A binder for this site on human NLRP10 has to reconcile several kinds of chemistry, because the helices, strands and loops that form it place charged side chains beside aromatic, aliphatic and small polar ones. The binder here is a nanobody. All structures and effects on binding described below are inferred by computation, and none has been measured.

Target sequence: SLVVLQGSAGTGKTTLARKMVLDWATGTLYPGRFDYVFYVSCKEVVLLLESKLEQLLFWCCGDNQAPVTEILRQPERLLFILDGFDELQRPFEEKLKKRGLSPKESLLHLLIRRHTLPTCSLLITTRPLALRNLEPLLKQARHVHILGFSEEERARYFSSYFTDEKQADRAFDIVQKNDILYKACQVPGICWVVCSWLQGQMERGKVVLETPRNSTDIFMAYVSTFLPPDDDGGCSELSRHRVLRSLCSLAAEGIQHQRFLFEEAELRKHNLDGPRLAAFLSSNDYQLGLAIKKFYSFRHISFQDFFHAMSYLVKEDQ

Starting nanobody: EVQLVESGGGLVQPGGSLRLSCAASGFTFSHYAMAWYRQAPGKGRELVAGITSEGYTSYADSVKGRFTISRDNAKNTLYLQMNSLRPEDTAVYYCAAQRSGFYTWGTPDYWGQGTLVTVSS

Modelled complex:
């Protein structure tokens, strides 16, 4: 069967996909249904050295001794989770062209079109904007929408985020009084941003008189929390402004080239110190044959979109 | 039948070093991804470092540059070299084994009993 799981950025598609793999591995999800579950990050597929099915299996297993013949004996007992179809990168298509292959001949497209392993189960996660590129590849698919945290889940999140029950109650009360903010908190990533901002305000002894009124204000609260000035009149503000411009520049270049993974050299080109910017950039080590290489991405695709949009407001502020 | 036995823990001064070992038996060591977890008093277990069957490594941000995970498949042994130790590294360290691929660290199939590391002056 084929399921397309769609939802706006930050609604928990990747978290659900990763949790499904863990729950399957522990025997609590689909017991006895699948012999193997493979998680494939679409933004990382460009890192594959070859586009063969065996190489994908080795990549997913992290083991060149994976029993490929045994795995492929019963394809109906396989589940592939293709996470983030909307994050498939343009350099991957260019790599295919150099080998004389069209995008239609890529392993992922052959899987989705049911040309390779036609009896296997597929779960594809994506933002709705990418459906125009995905739907022509689909034969028969069930579509599922993720809405994010329920009201009960939001309350539980606030209770777990704050170690002090009184702080949690105050923070949640503030959020509940602003319908726009409360609704935005159904997105787990945004909920985290809001909690982090409120915790910072409470630790400073400040009374929250103004709450964010739109998604831009919420992201700006995040920026203010994690890129604060050290000294209002000192070099920290100049350094903060320079870092902000650099993040915007990286995001804009990435969007222009449809690129979501960045090498350390690219960060240096933009004068960014990846380890110091963990609140905005995630780093991961990836197995590329015998080598391990470090790549960075924005913590969430919505941050890349946000910094790209912000670049039009910041670059001429000198 | 499956055993993971940690050793090498102890009391050490801040800035010091320790080397943890984990002797494995009862399964085909070379087919498993291996990891070190730690649990500080009053906290949950956290993944510290992992290593695939092929030798590729991954580290938590809190230990990058200070800790080195390694494995010797001929001796069925996993190692953790811990340098520049800090008081916040104080925890019980657990060896863990997992058959699944290295992109998802699910619930390990096997756990050791743990070895205590205390960093204090």
């Amino acid at each position: 069967s084929l399921v397309v799981l769609q939802g706006s950025a930050g609604t928990g598609k990747t978290t659900l996909a990763r949790k499904m793999v863990l729950d399957w591995a522990t025997g609590t999800l689909y017991p006895g249904r699948f012999d193997y579950v493979f998680y494939v990050s679409c933004k990382e597929v460009v890192l594959l050295l070859e586009s063969k099915l065996e190489q994908l299996l080795f990549w997913c297993c992290g083991d060149n001794q994976a029993p490929v013949t045994e795995i492929l004996r019963q394809p109906e007992r396989l589940l592939f989770i293709l996470d983030g179809f909307d994050e498939l990168q343009r350099p991957f298509e260019e790599k295919l062209k150099k080998r004389g292959l069209s995008p239609k001949e890529s392993l992922l497209h052959l899987l989705i079109r049911r040309h390779t392993l036609p009896t296997c189960s597929l779960l594809i996660t994506t933002r709705p904007l990418a459906l125009r590129n995905l739907e022509p590849l689909l034969k028969q698919a069930r579509h599922v929408h993720i809405l994010g945290f329920s009201e009960e889940e939001r309350a539980r999140y606030f209770s777990s985020y704050f170690t002090d029950e009184k702080q949690a109650d105050r923070a949640f009360d503030i959020v509940q009084k602003n319908d726009i903010l409360y609704k935005a908190c159904q997105v787990p990533g945004i909920c985290w941003v809001v909690c982090s901002w409120l915790q910072g305000q409470m630790e400073r002894g400040k009374v929250v008189l103004e709450t964010p009124r739109n998604s831009t204000d919420i992201f700006m609260a995040y920026v203010s929390t994690f890129l604060p000035p050290d000294d209002d009149g000192g070099c920290s503000e100049l350094s903060r402004h320079r870092v902000l411009r650099s993040l915007c520049s990286l995001a804009a270049e990435g969007i222009q080239h449809q690129r979501f993974l960045f090498e350390e050299a690219e960060l240096r080109k933009h004068n960014l110190d990846g380890p110091r910017l963990a609140a905005f950039l995630s780093s991961n080590d990836y197995q590329l044959g015998l080598a391990i290489k470090k790549f960075y991405s924005f913590r969430h695709i919505s941050f890349q979109d946000f910094f790209h949009a912000m670049s039009y407001l910041v670059k001429e502020d000198q | 039948e499956v055993q993971l036995v940690e050793s090498g823990g102890g009391l050490v001064q801040p800035g010091g070093s320790l080397r943890l070992s984990c002797a494995a038996s009862g399964f085909t060591f070379s087919h498993y991804a291996m990891a070190w977890y730690r649990q500080a008093p009053g906290k949950g277990r956290e993944l510290v470092a992992g290593i695939t069957s092929e030798g590729y490594t991954s580290y938590a941000d809190s230990v990058k540059g200070r800790f080195t995970i390694s494995r010797d498949n001929a001796k069925n042994t996993l190692y953790l070299q811990m340098n520049s130790l800090r008081p916040e590294d104080t925890a019980v360290y657990y060896c863990a084994a997992q058959r699944s691929g290295f992109y998802t660290w699910g619930t390990p199939d096997y756990w050791g009993q743990g070895t205590l590391v205390t960093v204090s002056s």

Residues are numbered sequentially along each chain, without an antibody numbering scheme. Each step mutates the best design so far, called the reference, and is compared with it. The initial reference is the starting nanobody, which cannot be placed reliably on the target.

Step 1 makes A33W in CDR1, where the alanine has no assignable contacts. The design is an equally poor predicted binder and is set aside. Even with the large indole, no definite binding mode emerges.

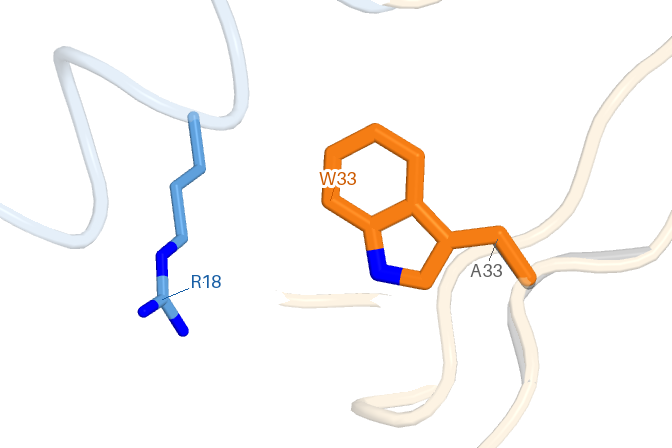
A33W near target Arg18, with the old binder overlaid on the new pose and, as in all close-ups, the old side chain gray, the new one orange and target residues blue. In every panel, a dashed line is a polar contact in that particular model; only those that persist from model to model count as bonds in the text.

Step 2 introduces G50A in CDR2, replacing a glycine whose partners are likewise unknown. Predicted affinity stays just as poor, so the glycine remains. The placement is still uncertain, leaving no contacts to interpret.

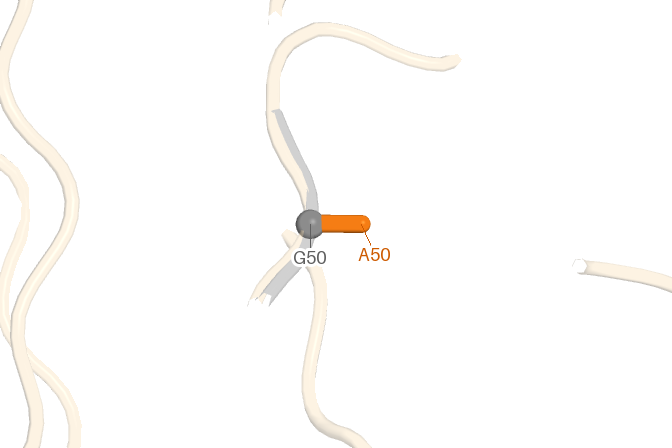
G50A, with the old binder overlaid on the new pose and no target residue near enough to draw.

In step 3, H31Y exchanges a CDR1 histidine without defined contacts for a larger aromatic residue. The variant fares no better in silico and is dropped. It too lacks a dependable pose.

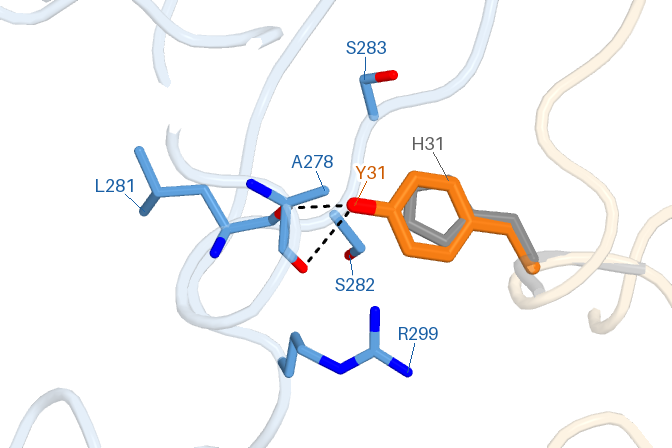
H31Y near target Ala278, Ser282, Ser283 and Arg299, with the old binder overlaid on the new pose.

Step 4 makes T107R in CDR3, where the threonine has no established partner. Predicted affinity increases greatly, and this design becomes the reference. The nanobody now adopts a defined pose, with Arg107 lying against target Cys61 and Pro67. Neither partner is charged, so the benefit probably comes from a long side chain reaching nonpolar surface that threonine cannot cover.

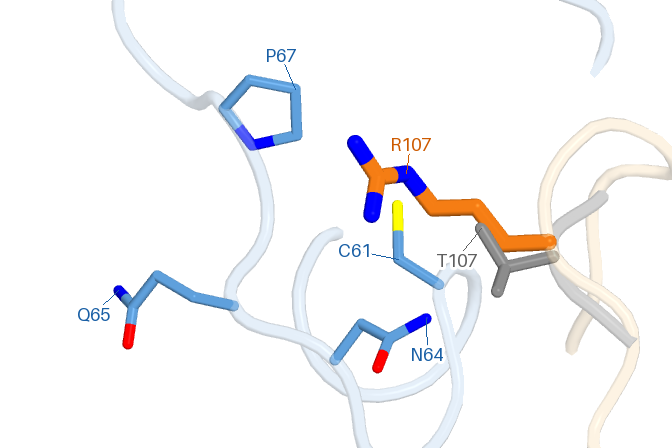
T107R beside target Cys61, Asn64, Gln65 and Pro67, with the old binder overlaid on the new pose.

Step 5 alters CDR2 with E54L/Y56D. In the reference, Glu54 rests on target Thr15 and forms a salt bridge with Arg18, while binder Tyr56 lies against target Lys19 and Asp23 and hydrogen-bonds to the latter. The double mutant is a far poorer predicted binder and is discarded. The defined pose disappears. Leucine cannot form the salt bridge, and aspartate would put negative charge near target Asp23, but this step does not separate the two possible costs.

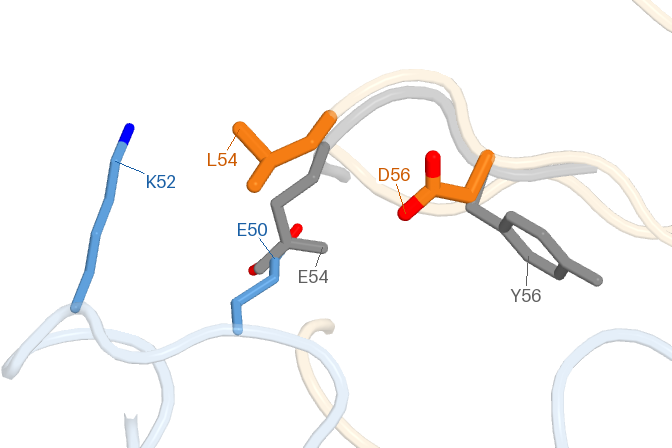
E54L/Y56D with target Glu50 and Lys52, the old binder being overlaid on the new pose.

Step 6 combines A33V/R107T. Binder Ala33 has no persistent target contact, whereas Arg107 covers target Cys61 and Pro67. Predicted affinity decreases sharply, and the reference stands. The variant, again without a reliable placement, differs from the start only by Val33, so losing the arginine is the likely cause.

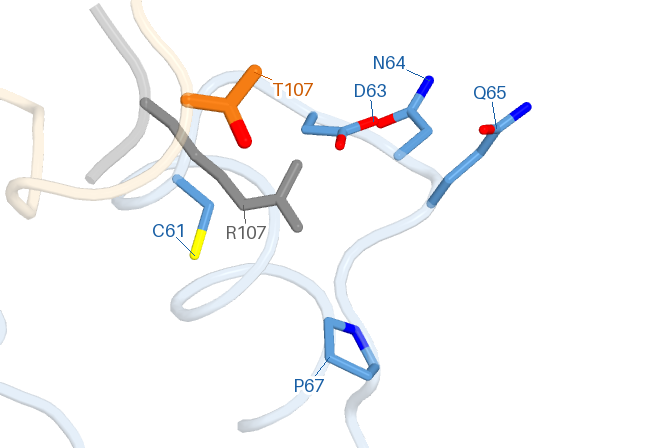
R107T near target Cys61, Asp63, Asn64, Gln65 and Pro67.

Step 7 makes E54T alone, replacing the glutamate that meets target Thr15 and Arg18. The design underperforms in silico by a wide margin and is not kept. No trustworthy pose remains even with binder Tyr56 intact, which suggests that this reference depends on the charge or reach of its Glu54. Both threonine and leucine lack that carboxylate.

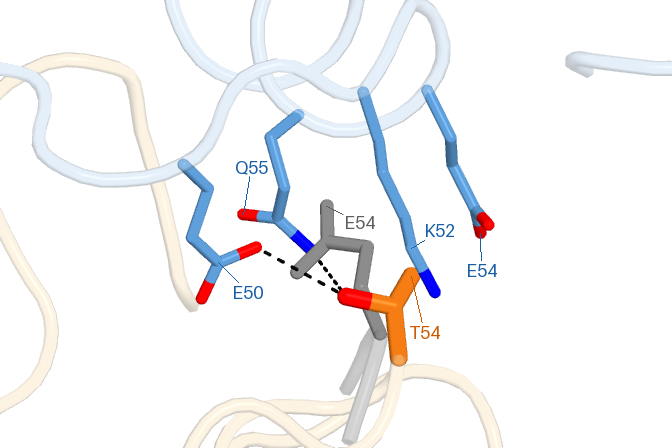
E54T with the target's Glu50, Lys52, Glu54 and Gln55, the old binder being overlaid on the new pose.

Step 8 introduces R107Y/D109R in CDR3, where Arg107 sits against target Cys61 and Pro67 and binder Asp109 only grazes target Gly62. The result is a better predicted binder, and both mutations are carried forward. Tyr107 keeps the arginine's partners, adds target Tyr36 and makes a main-chain hydrogen bond with Gly62. Binder Arg109 hydrogen-bonds to target Gln287, and binder His31 gains a bond to the backbone of target Ser283. An aromatic ring plausibly suits the patch around Pro67, although the credit cannot be divided between the mutations.

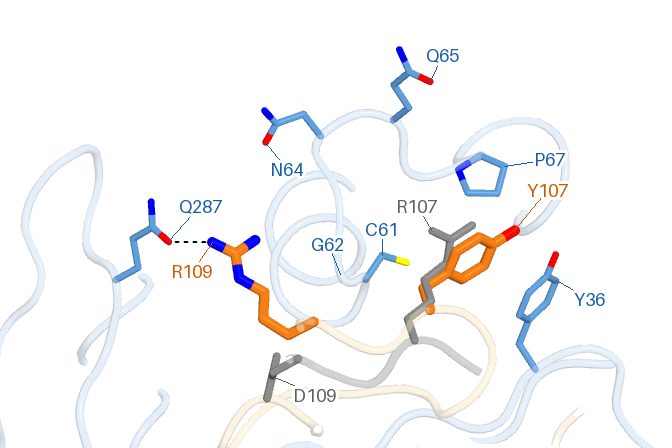
R107Y/D109R among target Tyr36, Cys61, Gly62, Pro67 and Gln287.

Step 9 makes A33S/S100E. Ala33 still has no lasting partner, and Ser100 in CDR3 hydrogen-bonds to target Asn284. Predicted affinity is essentially unchanged, and the reference is retained. Ser33 remains unengaged, while Glu100 forms a salt bridge with target Arg18. However, binder Glu54 loses its own bridge to that arginine, so one ion pair may simply replace another. Binder His31 shifts from target Ser283 toward Ala278 and Arg299, and binder Phe102 loses contact with target Val45.

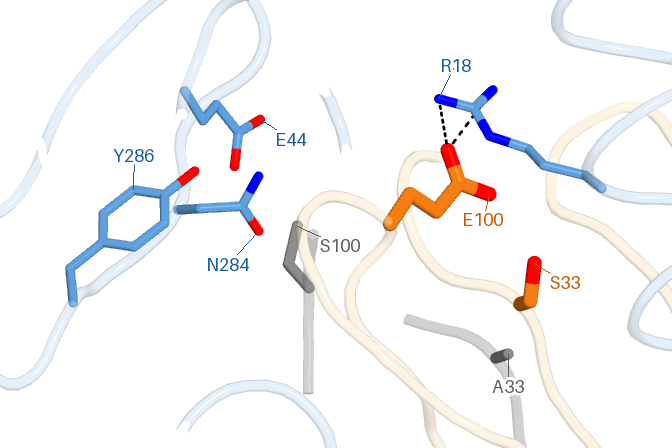
A33S/S100E with target Arg18, Glu44, Asn284 and Tyr286.

In step 10, S53D/Y110S replaces a CDR2 serine that brushes target Arg18 and a CDR3 tyrosine with no stable contact. The variant roughly ties the reference in silico and is not adopted. Asp53 pairs with Arg18 as binder Glu54 gives up that bridge and hydrogen-bonds to target Thr15, which again looks like an exchange. Ser110 finds no regular partner, and new contacts between binder Arg99 and target Gly62 bring no evident net gain.

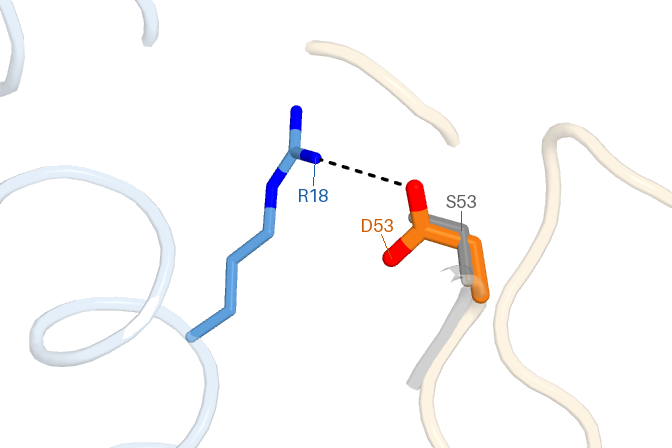
S53D beside target Arg18.

Step 11 makes S100E/T104N in CDR3. Ser100 bonds to target Asn284, while binder Thr104 touches target Phe38 and hydrogen-bonds to the backbones of Val37 and Cys60. The design is a comparable predicted binder, so the reference stays. Asn104 preserves the threonine's interactions and adds packing against Cys60. Glu100 keeps the Asn284 bond and bridges to target Arg18, but it also approaches target Glu44, whose like charge may offset the attraction.

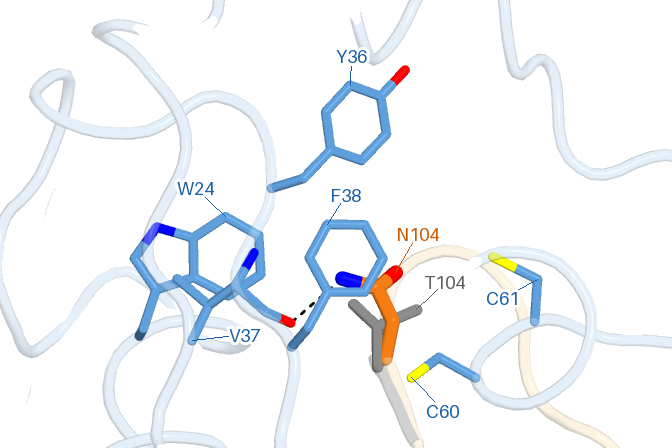
T104N among target Trp24, Tyr36, Val37, Phe38, Cys60 and Cys61.

Step 12 combines S53Y/S100E/Y110H. Beforehand, Ser53 skims target Arg18, Ser100 bonds to target Asn284, and Tyr110 has no consistent partner. Predicted affinity holds about level, and none of the mutations is kept. Tyr53 makes only glancing contacts and His110 no steady ones, while Glu100 again lies near both target Arg18 and Glu44. Binder positions 53 and 110 appear tolerant, perhaps because they bury little surface.

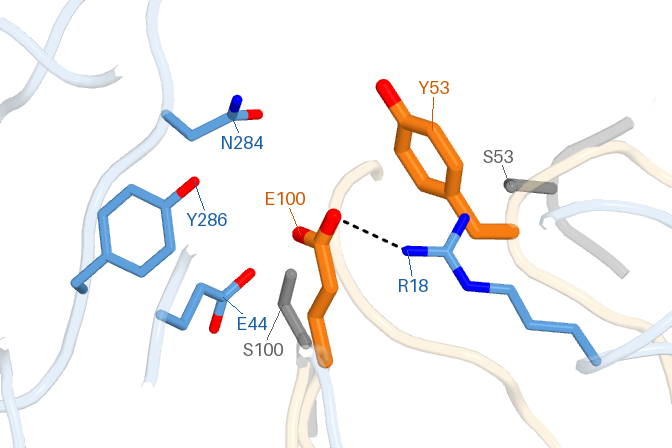
S53Y/S100E with target Arg18, Glu44, Asn284 and Tyr286.

Step 13 makes H31E, removing a histidine that leans on target Ser283 and bonds to its backbone. Performance in silico is about the same, and the histidine stays. Glu31 rests against target Ser282 instead, suggesting that the lost hydrogen bond is dispensable.

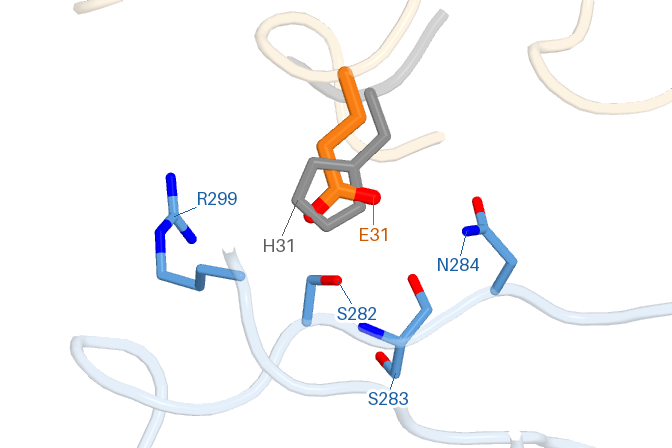
H31E near target Ser282, Ser283, Asn284 and Arg299.

Step 14 introduces A33S/S100E/G106N. Neither Ala33 nor Gly106, in CDR3, contacts the target consistently, and Ser100 bonds to target Asn284. Predicted affinity increases, and all three mutations enter the reference. Asn106 nestles against target Trp24 and Tyr36 and hydrogen-bonds to the backbone of Asp35, while binder Tyr107 relinquishes Tyr36. Binder Glu100 takes over the bridge to target Arg18 from Glu54, and Ser33 stays unengaged. Because A33S/S100E is neutral in step 9, G106N is the likely source of the gain, at least in this background, probably by supplying packing and a polar contact that glycine cannot.

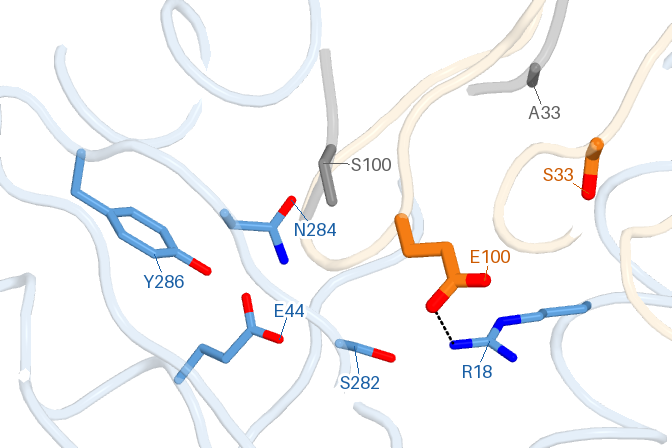
A33S/S100E with target Arg18, Glu44, Ser282, Asn284 and Tyr286.

The best design overall carries A33S/S100E/G106N/T107Y/D109R. It is a far better predicted binder than the start, and its interface is modelled with confidence.

Final nanobody: EVQLVESGGGLVQPGGSLRLSCAASGFTFSHYSMAWYRQAPGKGRELVAGITSEGYTSYADSVKGRFTISRDNAKNTLYLQMNSLRPEDTAVYYCAAQREGFYTWNYPRYWGQGTLVTVSS

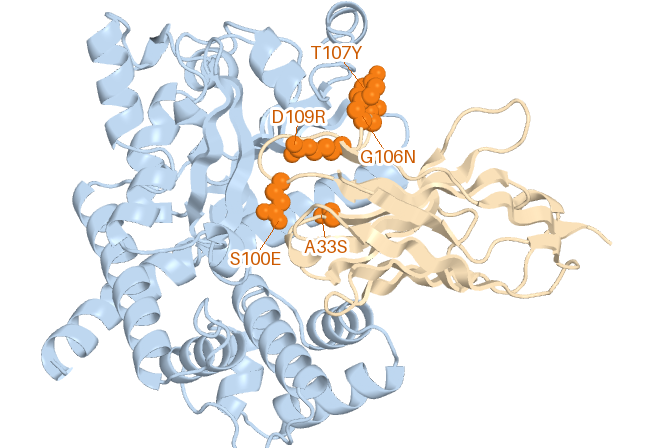
The whole final complex, with the target pale blue, the binder pale orange and side chains that differ from the start shown as orange spheres.

The predictions favor an interface carried by CDR3 and supported by CDR2. Binder position 107 does best with a long or aromatic side chain over target Cys61 and Pro67, and position 106 with an amide that meets target Trp24, Tyr36 and the Asp35 backbone. In the model, binder Gly101 and Tyr103 pair through their main chains with target Ser41 and Tyr39. Binder Phe102 sits among target residues including Val40, Leu56 and Trp59, and binder Trp105 covers target Val21, Leu22 and Ala25, although no step tests these four binder positions. Position 104 accepts threonine or asparagine.

In CDR2, the favored residues are glutamate at 54, which finally hydrogen-bonds to target Thr15 and His300, and, on less direct evidence, Tyr56 and Ser58 as donors to target Asp23. Target Arg18 has an acidic partner in every reference with a defined pose, but offering it another shows no clear predicted benefit. Binder positions 31, 33, 53 and 110 appear permissive. The changes to avoid are a return to threonine at 107, a neutral replacement for Glu54 and, less certainly, an acid at 56.